# Mutating a minibinder against a Nocardia WXG100 protein

The target is a WXG100 family type VII secretion target from Nocardia.

Target sequence: MTKPVKIEVTGLRASAAKFEDVADKTKHLLDTLKSTTGSKGEAWGNDKSGKKFADGEKGYKKNRDSIFESIAKVAEVFEANARNLRDSAKLYEENEQEMADNLRPRAKRMVSLMRQTQPDRMERG

Starting binder sequence: SDALKEFMEFIIEALKSAVKNNSNTKLIKKLFKAAKAFFDTVAPVLDDDDVEKFSKALSEIEKEL

Structure prediction before any mutation:
Amino acid sequence: MTKPVKIEVTGLRASAAKFEDVADKTKHLLDTLKSTTGSKGEAWGNDKSGKKFADGEKGYKKNRDSIFESIAKVAEVFEANARNLRDSAKLYEENEQEMADNLRPRAKRMVSLMRQTQPDRMERG
Amino acid sequence: SDALKEFMEFIIEALKSAVKNNSNTKLIKKLFKAAKAFFDTVAPVLDDDDVEKFSKALSEIEKEL
Repeated sequence: MTKPVKIEVTGLRASAAKFEDVADKTKHLLDTLKSTTGSKGEAWGNDKSGKKFADGEKGYKKNRDSIFESIAKVAEVFEANARNLRDSAKLYEENEQEMADNLRPRAKRMVSLMRQTQPDRMERG
Repeated sequence: SDALKEFMEFIIEALKSAVKNNSNTKLIKKLFKAAKAFFDTVAPVLDDDDVEKFSKALSEIEKEL
């Protein structure tokens, strides 16, 4: 069973808003990670993975820069796909509008066509 | 690690909400892929227990897509 179009649009827009927030938070996280990486790495954590990442001699700097770039790209992907949800909601509304317009104008055109096809009855009379 | 862990939890809850609120989950699949890419990017700096927990949570969400 398909949900009504209003419910589908509401769900898409709610999810879009949520993931716009996720994208913004991802960008903020990235800024925080960049600002603390040169000092202590507290945003990375002080457990085994975070300390190795912050202190590492094992390709850490290249891995760090690659991770920063990947996080930036992921933030853009979150934002782009939140936009896709909004675009999809708009498409659902446009399709509903087109179906309603096709039904209503078709009925009006049939009435208008019937008026156009009656001109000769007065001549027969 | 706590900031990354909390943010990953936030993303997972956003995905669960999106799956719950939308009957057509194909549109959510692209957001899932972005969340998976973020998880894969930050997994090296997470504890092994957290990696397993988040991997399982993402796998469960994927089943709904």

However plausible, the structures and binding effects described here are computed predictions, not measurements.

## Round 1: Leu31→Ile

Problem: Binder Leu31, in helix 2, nestles among target Phe19, Phe78, Asn81 and Leu85. Would the Ile variant lose grip?

Solution: Yes, its predicted grip loosens, and the starting binder remains the parent sequence. No reliable binding pose emerges, perhaps because isoleucine branches too near the backbone to fit this site.

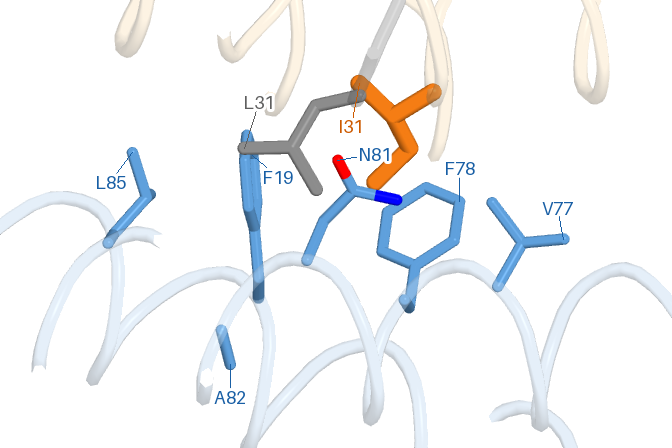
Leu31→Ile, with the old side chain gray, the new one orange and target residues, including Phe19, Phe78 and Leu85, blue. Only one of the repeated predictions is pictured each time, with dashes for its possible hydrogen bonds; the discussion ignores those that don't recur across predictions.

## Round 2: Ala18→Asp

Problem: Binder Ala18, in helix 1, grazes target Ser15 and Phe19. What is the expected effect of Asp?

Solution: It is expected to diminish binding greatly and is dropped. The binder's placement becomes uncertain; burying a charge beside an aromatic ring is probably costly.

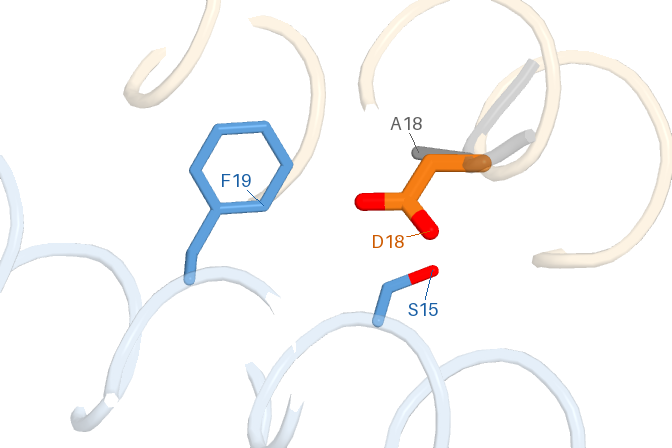
Ala18→Asp, overlaid on the parent's pose, with target Ser15 and Phe19.

## Round 3: Asn22→Asp

Problem: Binder loop residue Asn22 touches target Gly11 and hydrogen-bonds to target Ser15 and the Leu12 backbone. How does Asp alter the interaction?

Solution: The predicted interaction is sharply diminished, so Asn stays. No dependable pose is found. Replacing a neutral amide with a charge may make this position harder to bury.

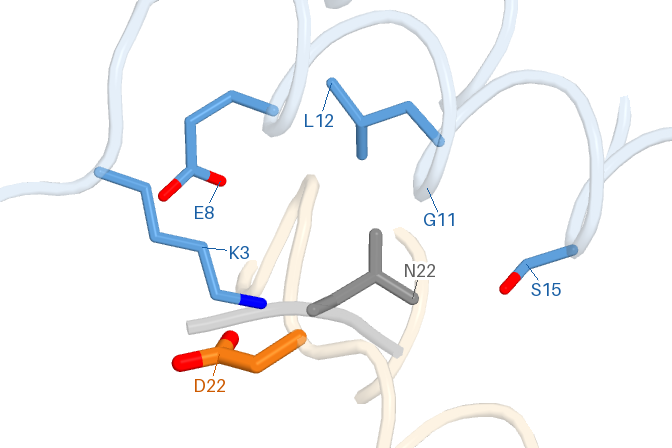
Asn22→Asp, overlaid on the parent's pose, near target Glu8, Gly11, Leu12 and Ser15.

## Round 4: Leu4→Met

Problem: Binder Leu4, in helix 1, rests against target Leu29. Would the Met variant lose grip?

Solution: Yes, its modelled grip loosens greatly, and Leu is retained. With the pose uncertain, contacts cannot explain so large a cost for so mild a mutation.

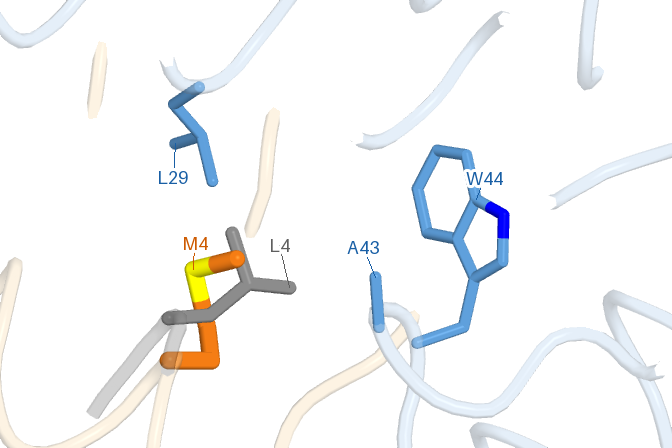
Leu4→Met, overlaid on the parent's pose, with target Leu29, Ala43 and Trp44.

## Round 5: Ala35→Leu

Problem: Binder Ala35, in helix 2, lies against target Phe78. What effect is expected from Leu?

Solution: Binding is expected to fall steeply, so Ala stays. The model settles on no clear arrangement, possibly because the larger side chain crowds the target's ring.

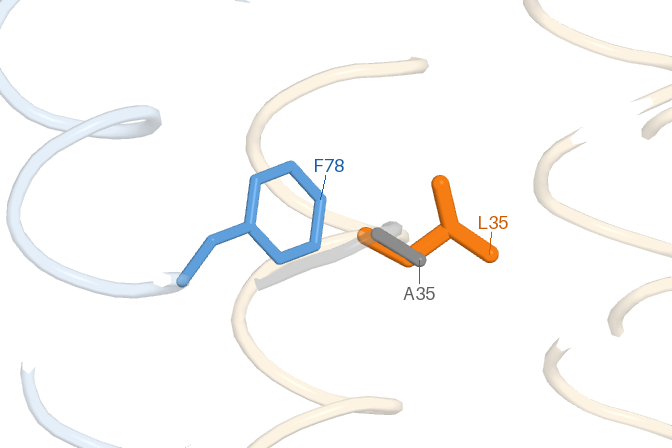
Ala35→Leu, overlaid on the parent's pose, with target Phe78.

## Round 6: Asn21→Tyr

Problem: Binder Asn21, ending helix 1, hydrogen-bonds through its backbone to target Lys3. How does Tyr alter the interaction?

Solution: The computed interaction is greatly diminished, and Tyr is discarded. The variant cannot be placed reliably, and the old backbone contact does not explain why the side chain matters.

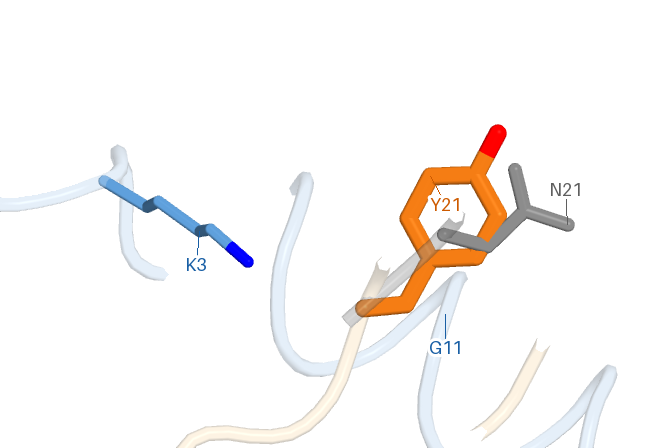
Asn21→Tyr with target Lys3 and Gly11.

## Round 7: Val45→Arg

Problem: Binder Val45, in helix 2, touches target Trp44 and Phe53. Would the Arg variant lose grip?

Solution: No, its predicted grip tightens greatly, and it becomes the parent sequence. Arg45 keeps the contact with target Trp44 but not Phe53. Binder Ile11 shifts from target Phe78 to Val22, and binder Thr41 leaves target Ser70. These contacts hardly explain the gain, though arginine may suit the site by laying its long stem against the ring while offering a polar tip.

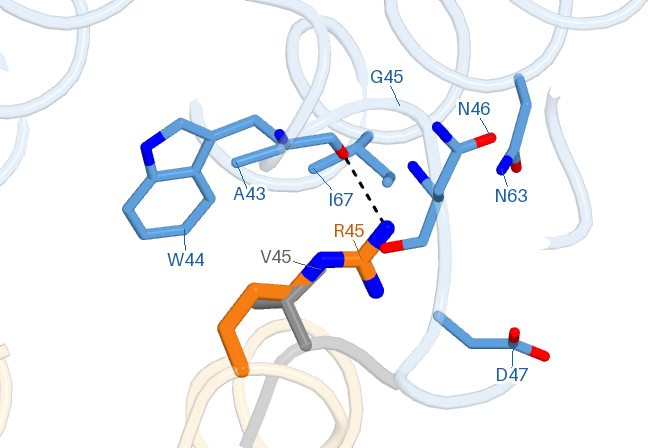
Val45→Arg near target Ala43, Trp44, Asn46 and Asp47.

## Round 8: Ala3→Glu

Problem: Binder Ala3, in helix 1, has no lasting target contact. What is the expected effect of Glu?

Solution: Essentially none is expected, so Ala stays. Glu3 forms a salt bridge with target Lys40, and binder Ile11 regains target Phe78. Competition from water may leave such a peripheral bridge worth little.

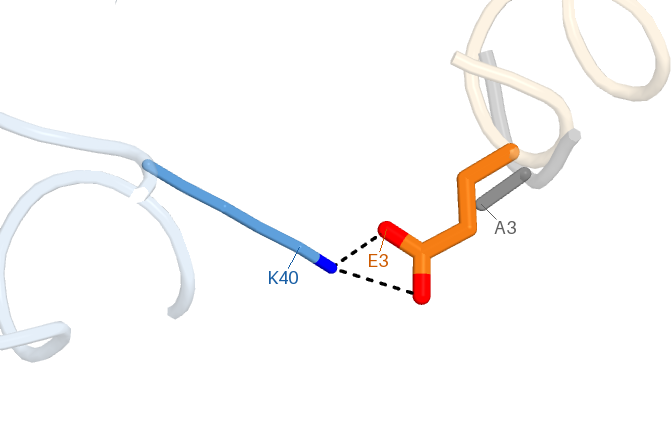
Ala3→Glu with target Lys40.

## Round 9: Phe7→Leu

Problem: Binder Phe7, in helix 1, contacts target Val22, Lys25 and Thr26. How does Leu alter the interaction?

Solution: The predicted interaction is enhanced, and Leu7 joins Arg45 in the parent sequence. It touches target Lys25, Thr26 and Leu29, while binder Ile11 recovers target Phe78. A smaller hydrophobic side chain may let the helices nest more comfortably.

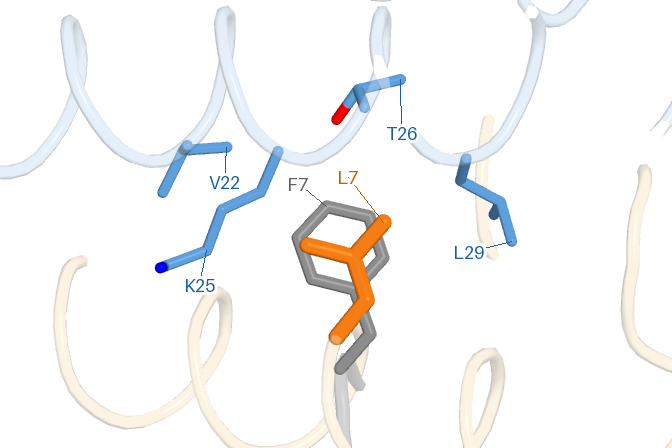
Phe7→Leu with target Val22, Lys25, Thr26 and Leu29.

## Round 10: Glu13→Asp

Problem: Binder Glu13, in helix 1, makes no persistent target contact. Would the Asp variant lose grip?

Solution: No, its modelled grip stays about the same, and Glu is kept. Asp also makes no lasting contact, so shortening this acid presumably matters little.

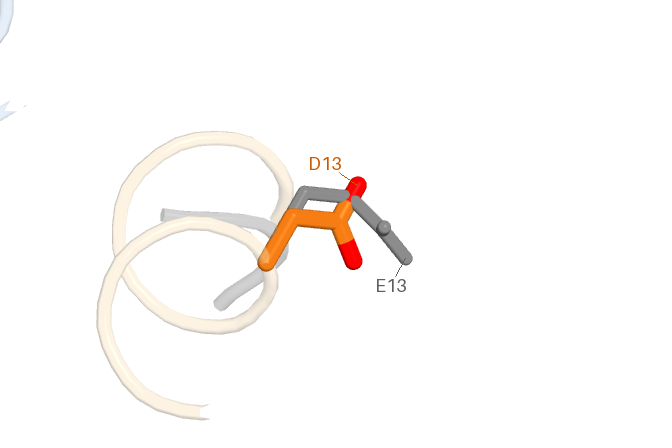
Glu13→Asp, with no target residue close enough to draw.

## Round 11: Asn22→Val

Problem: Binder loop residue Asn22 still hydrogen-bonds to target Ser15 and the Leu12 backbone. What effect is expected from Val?

Solution: Binding is expected to be about unchanged, so Asn stays. Valine trades those bonds for packing against target Leu12. Binder Ser17 meets target Lys18, and the binder's Ser23 backbone hydrogen-bonds to target Glu8. The original bonds seem replaceable, suggesting that charge is the trouble in round 3, although the parent sequence differs.

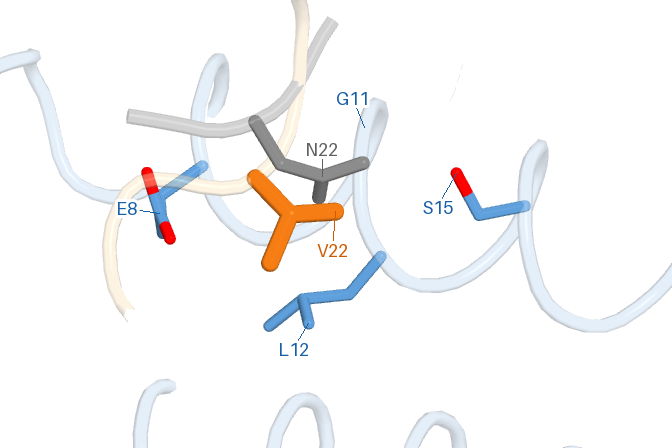
Asn22→Val with target Glu8, Gly11, Leu12 and Ser15.

## Round 12: Asp47→Glu

Problem: Binder loop residue Asp47 has no consistent target partner. How does Glu alter the interaction?

Solution: It leaves the predicted interaction roughly unaltered and is not adopted. Glu finds no partner either, so its extra reach apparently adds nothing.

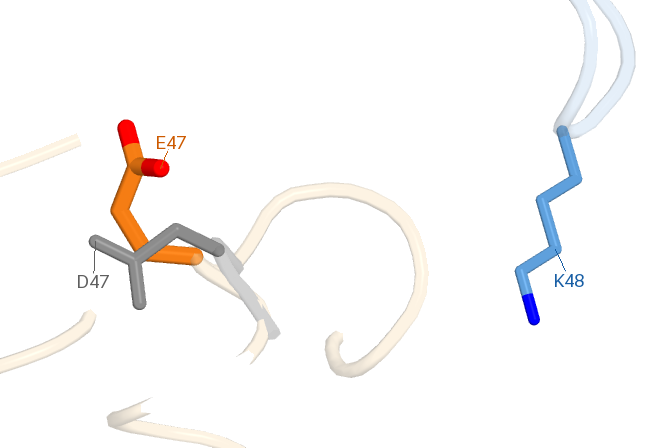
Binder Asp47→Glu with target Lys48.

## Round 13: Phe38→Ala

Problem: Binder Phe38, in helix 2, sits among target Thr26, Leu29, Ile71 and Val74. Would the Ala variant lose grip?

Solution: Yes, its computed grip loosens greatly, so Phe stays. Ala38 reaches only target Val74 and Phe78. Binder Leu7, Lys30 and Leu31 lose target Lys25, Asn81 and Phe78, respectively. New contacts from binder Ser17, Thr41 and Arg45 apparently cannot replace a ring that spans both target helices.

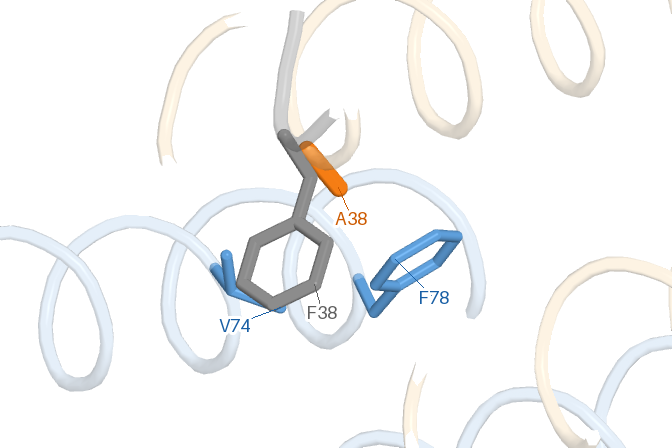
Phe38→Ala, with the parent overlaid on the new pose, beside target Val74 and Phe78.

## Round 14: Phe10→Ala

Problem: Binder Phe10, in helix 1, covers target Asp21, Val22 and Lys25. What is the expected effect of Ala?

Solution: It is expected to diminish binding severely and is dropped. Ala10 retains only target Lys25, and binder Leu31 loses target Leu85. Binder Ser17, Pro44 and Arg45 gain contacts, but losing the ring's broad surface probably outweighs them.

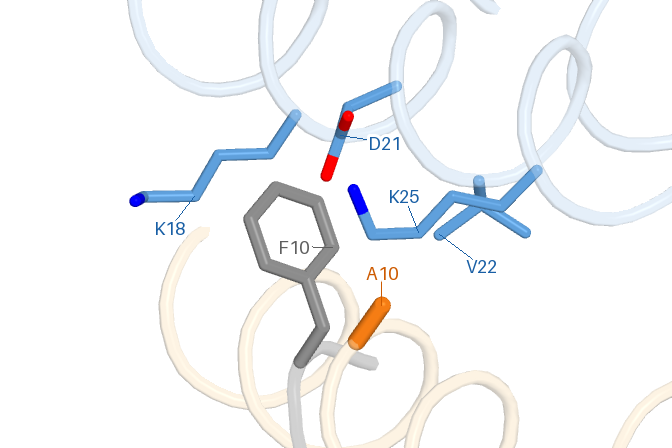
Phe10→Ala with target Lys18, Asp21, Val22 and Lys25.

## Round 15: Ala43→Leu

Problem: Binder Ala43, in helix 2, only brushes target Lys48. How does Leu alter the interaction?

Solution: The modelled interaction is much the same, and Ala is kept. Leu43 makes no stable target contact, so its bulk probably goes unused. Binder Leu31 loses target Phe78 without evident cost.

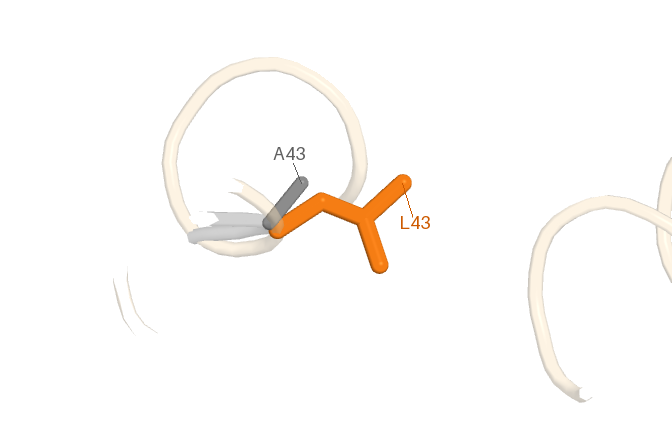
Binder Ala43→Leu, with no target residue near enough to show.

## Round 16: Phe10→Tyr

Problem: Binder Phe10, in helix 1, lies across target Asp21, Val22 and Lys25. Would the Tyr variant lose grip?

Solution: No, its predicted grip stays about the same, and the parent sequence stands. Tyr10 preserves that packing, adds target Lys18, and hydrogen-bonds to target Lys18 and Asp21. Together with round 14, this suggests that the ring matters, while the hydroxyl's bonds merely replace bonds to water.

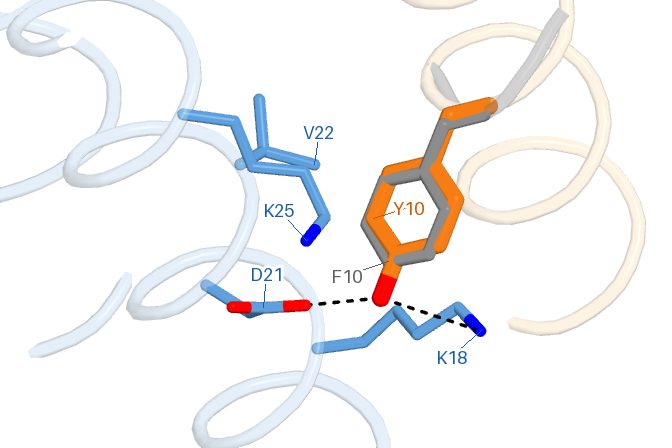
Phe10→Tyr with target Lys18, Asp21, Val22 and Lys25.

## The final design: Phe7→Leu/Val45→Arg

The best design carries Phe7→Leu/Val45→Arg. Its interface is modelled with confidence, and it is predicted to bind far better than the starting binder.

Final binder sequence: SDALKELMEFIIEALKSAVKNNSNTKLIKKLFKAAKAFFDTVAPRLDDDDVEKFSKALSEIEKEL

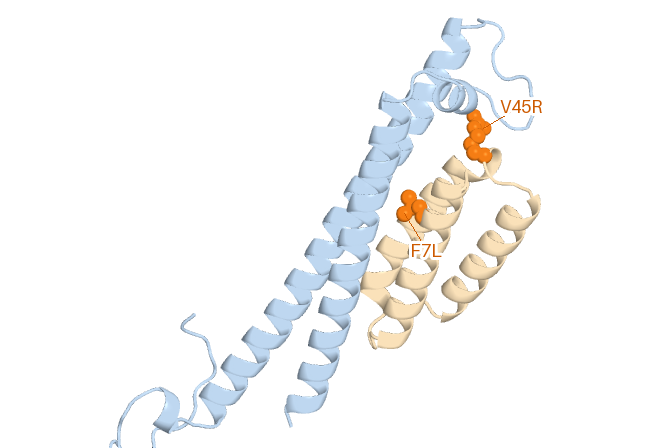
The final complex, with the target pale blue, the binder pale orange and the Phe7→Leu/Val45→Arg side chains as orange spheres.

## What this target wants from a binder

The predictions favor a closely fitted hydrophobic face on two helices. Binder position 10 suits an aromatic ring over target Val22 and Lys25, and position 38 a large hydrophobic group against target Leu29, Ile71 and Val74. Leucine is favored at binder positions 4 and 7, beside target Leu29, and at 31, against target Phe19, Phe78 and Leu85.

Polar contacts flank this face. Binder position 45 favors arginine, which in the final model rests on target Trp44 and hydrogen-bonds to the backbone of target Ala43, Trp44 and Asn46, a possible source of its advantage. Near target Leu12, binder position 22 accepts neutral Asn or Val.

The predictions argue against trimming binder positions 10 or 38 to alanine. They also disfavor Asp at 18 or 22, added bulk at 21 or 35, Met at 4 and Ile at 31, although these are tested only in the starting binder, which may be easily unsettled. The mutations tried at peripheral binder positions 3, 13, 43 and 47 offer no clear predicted gain, even when one adds a salt bridge.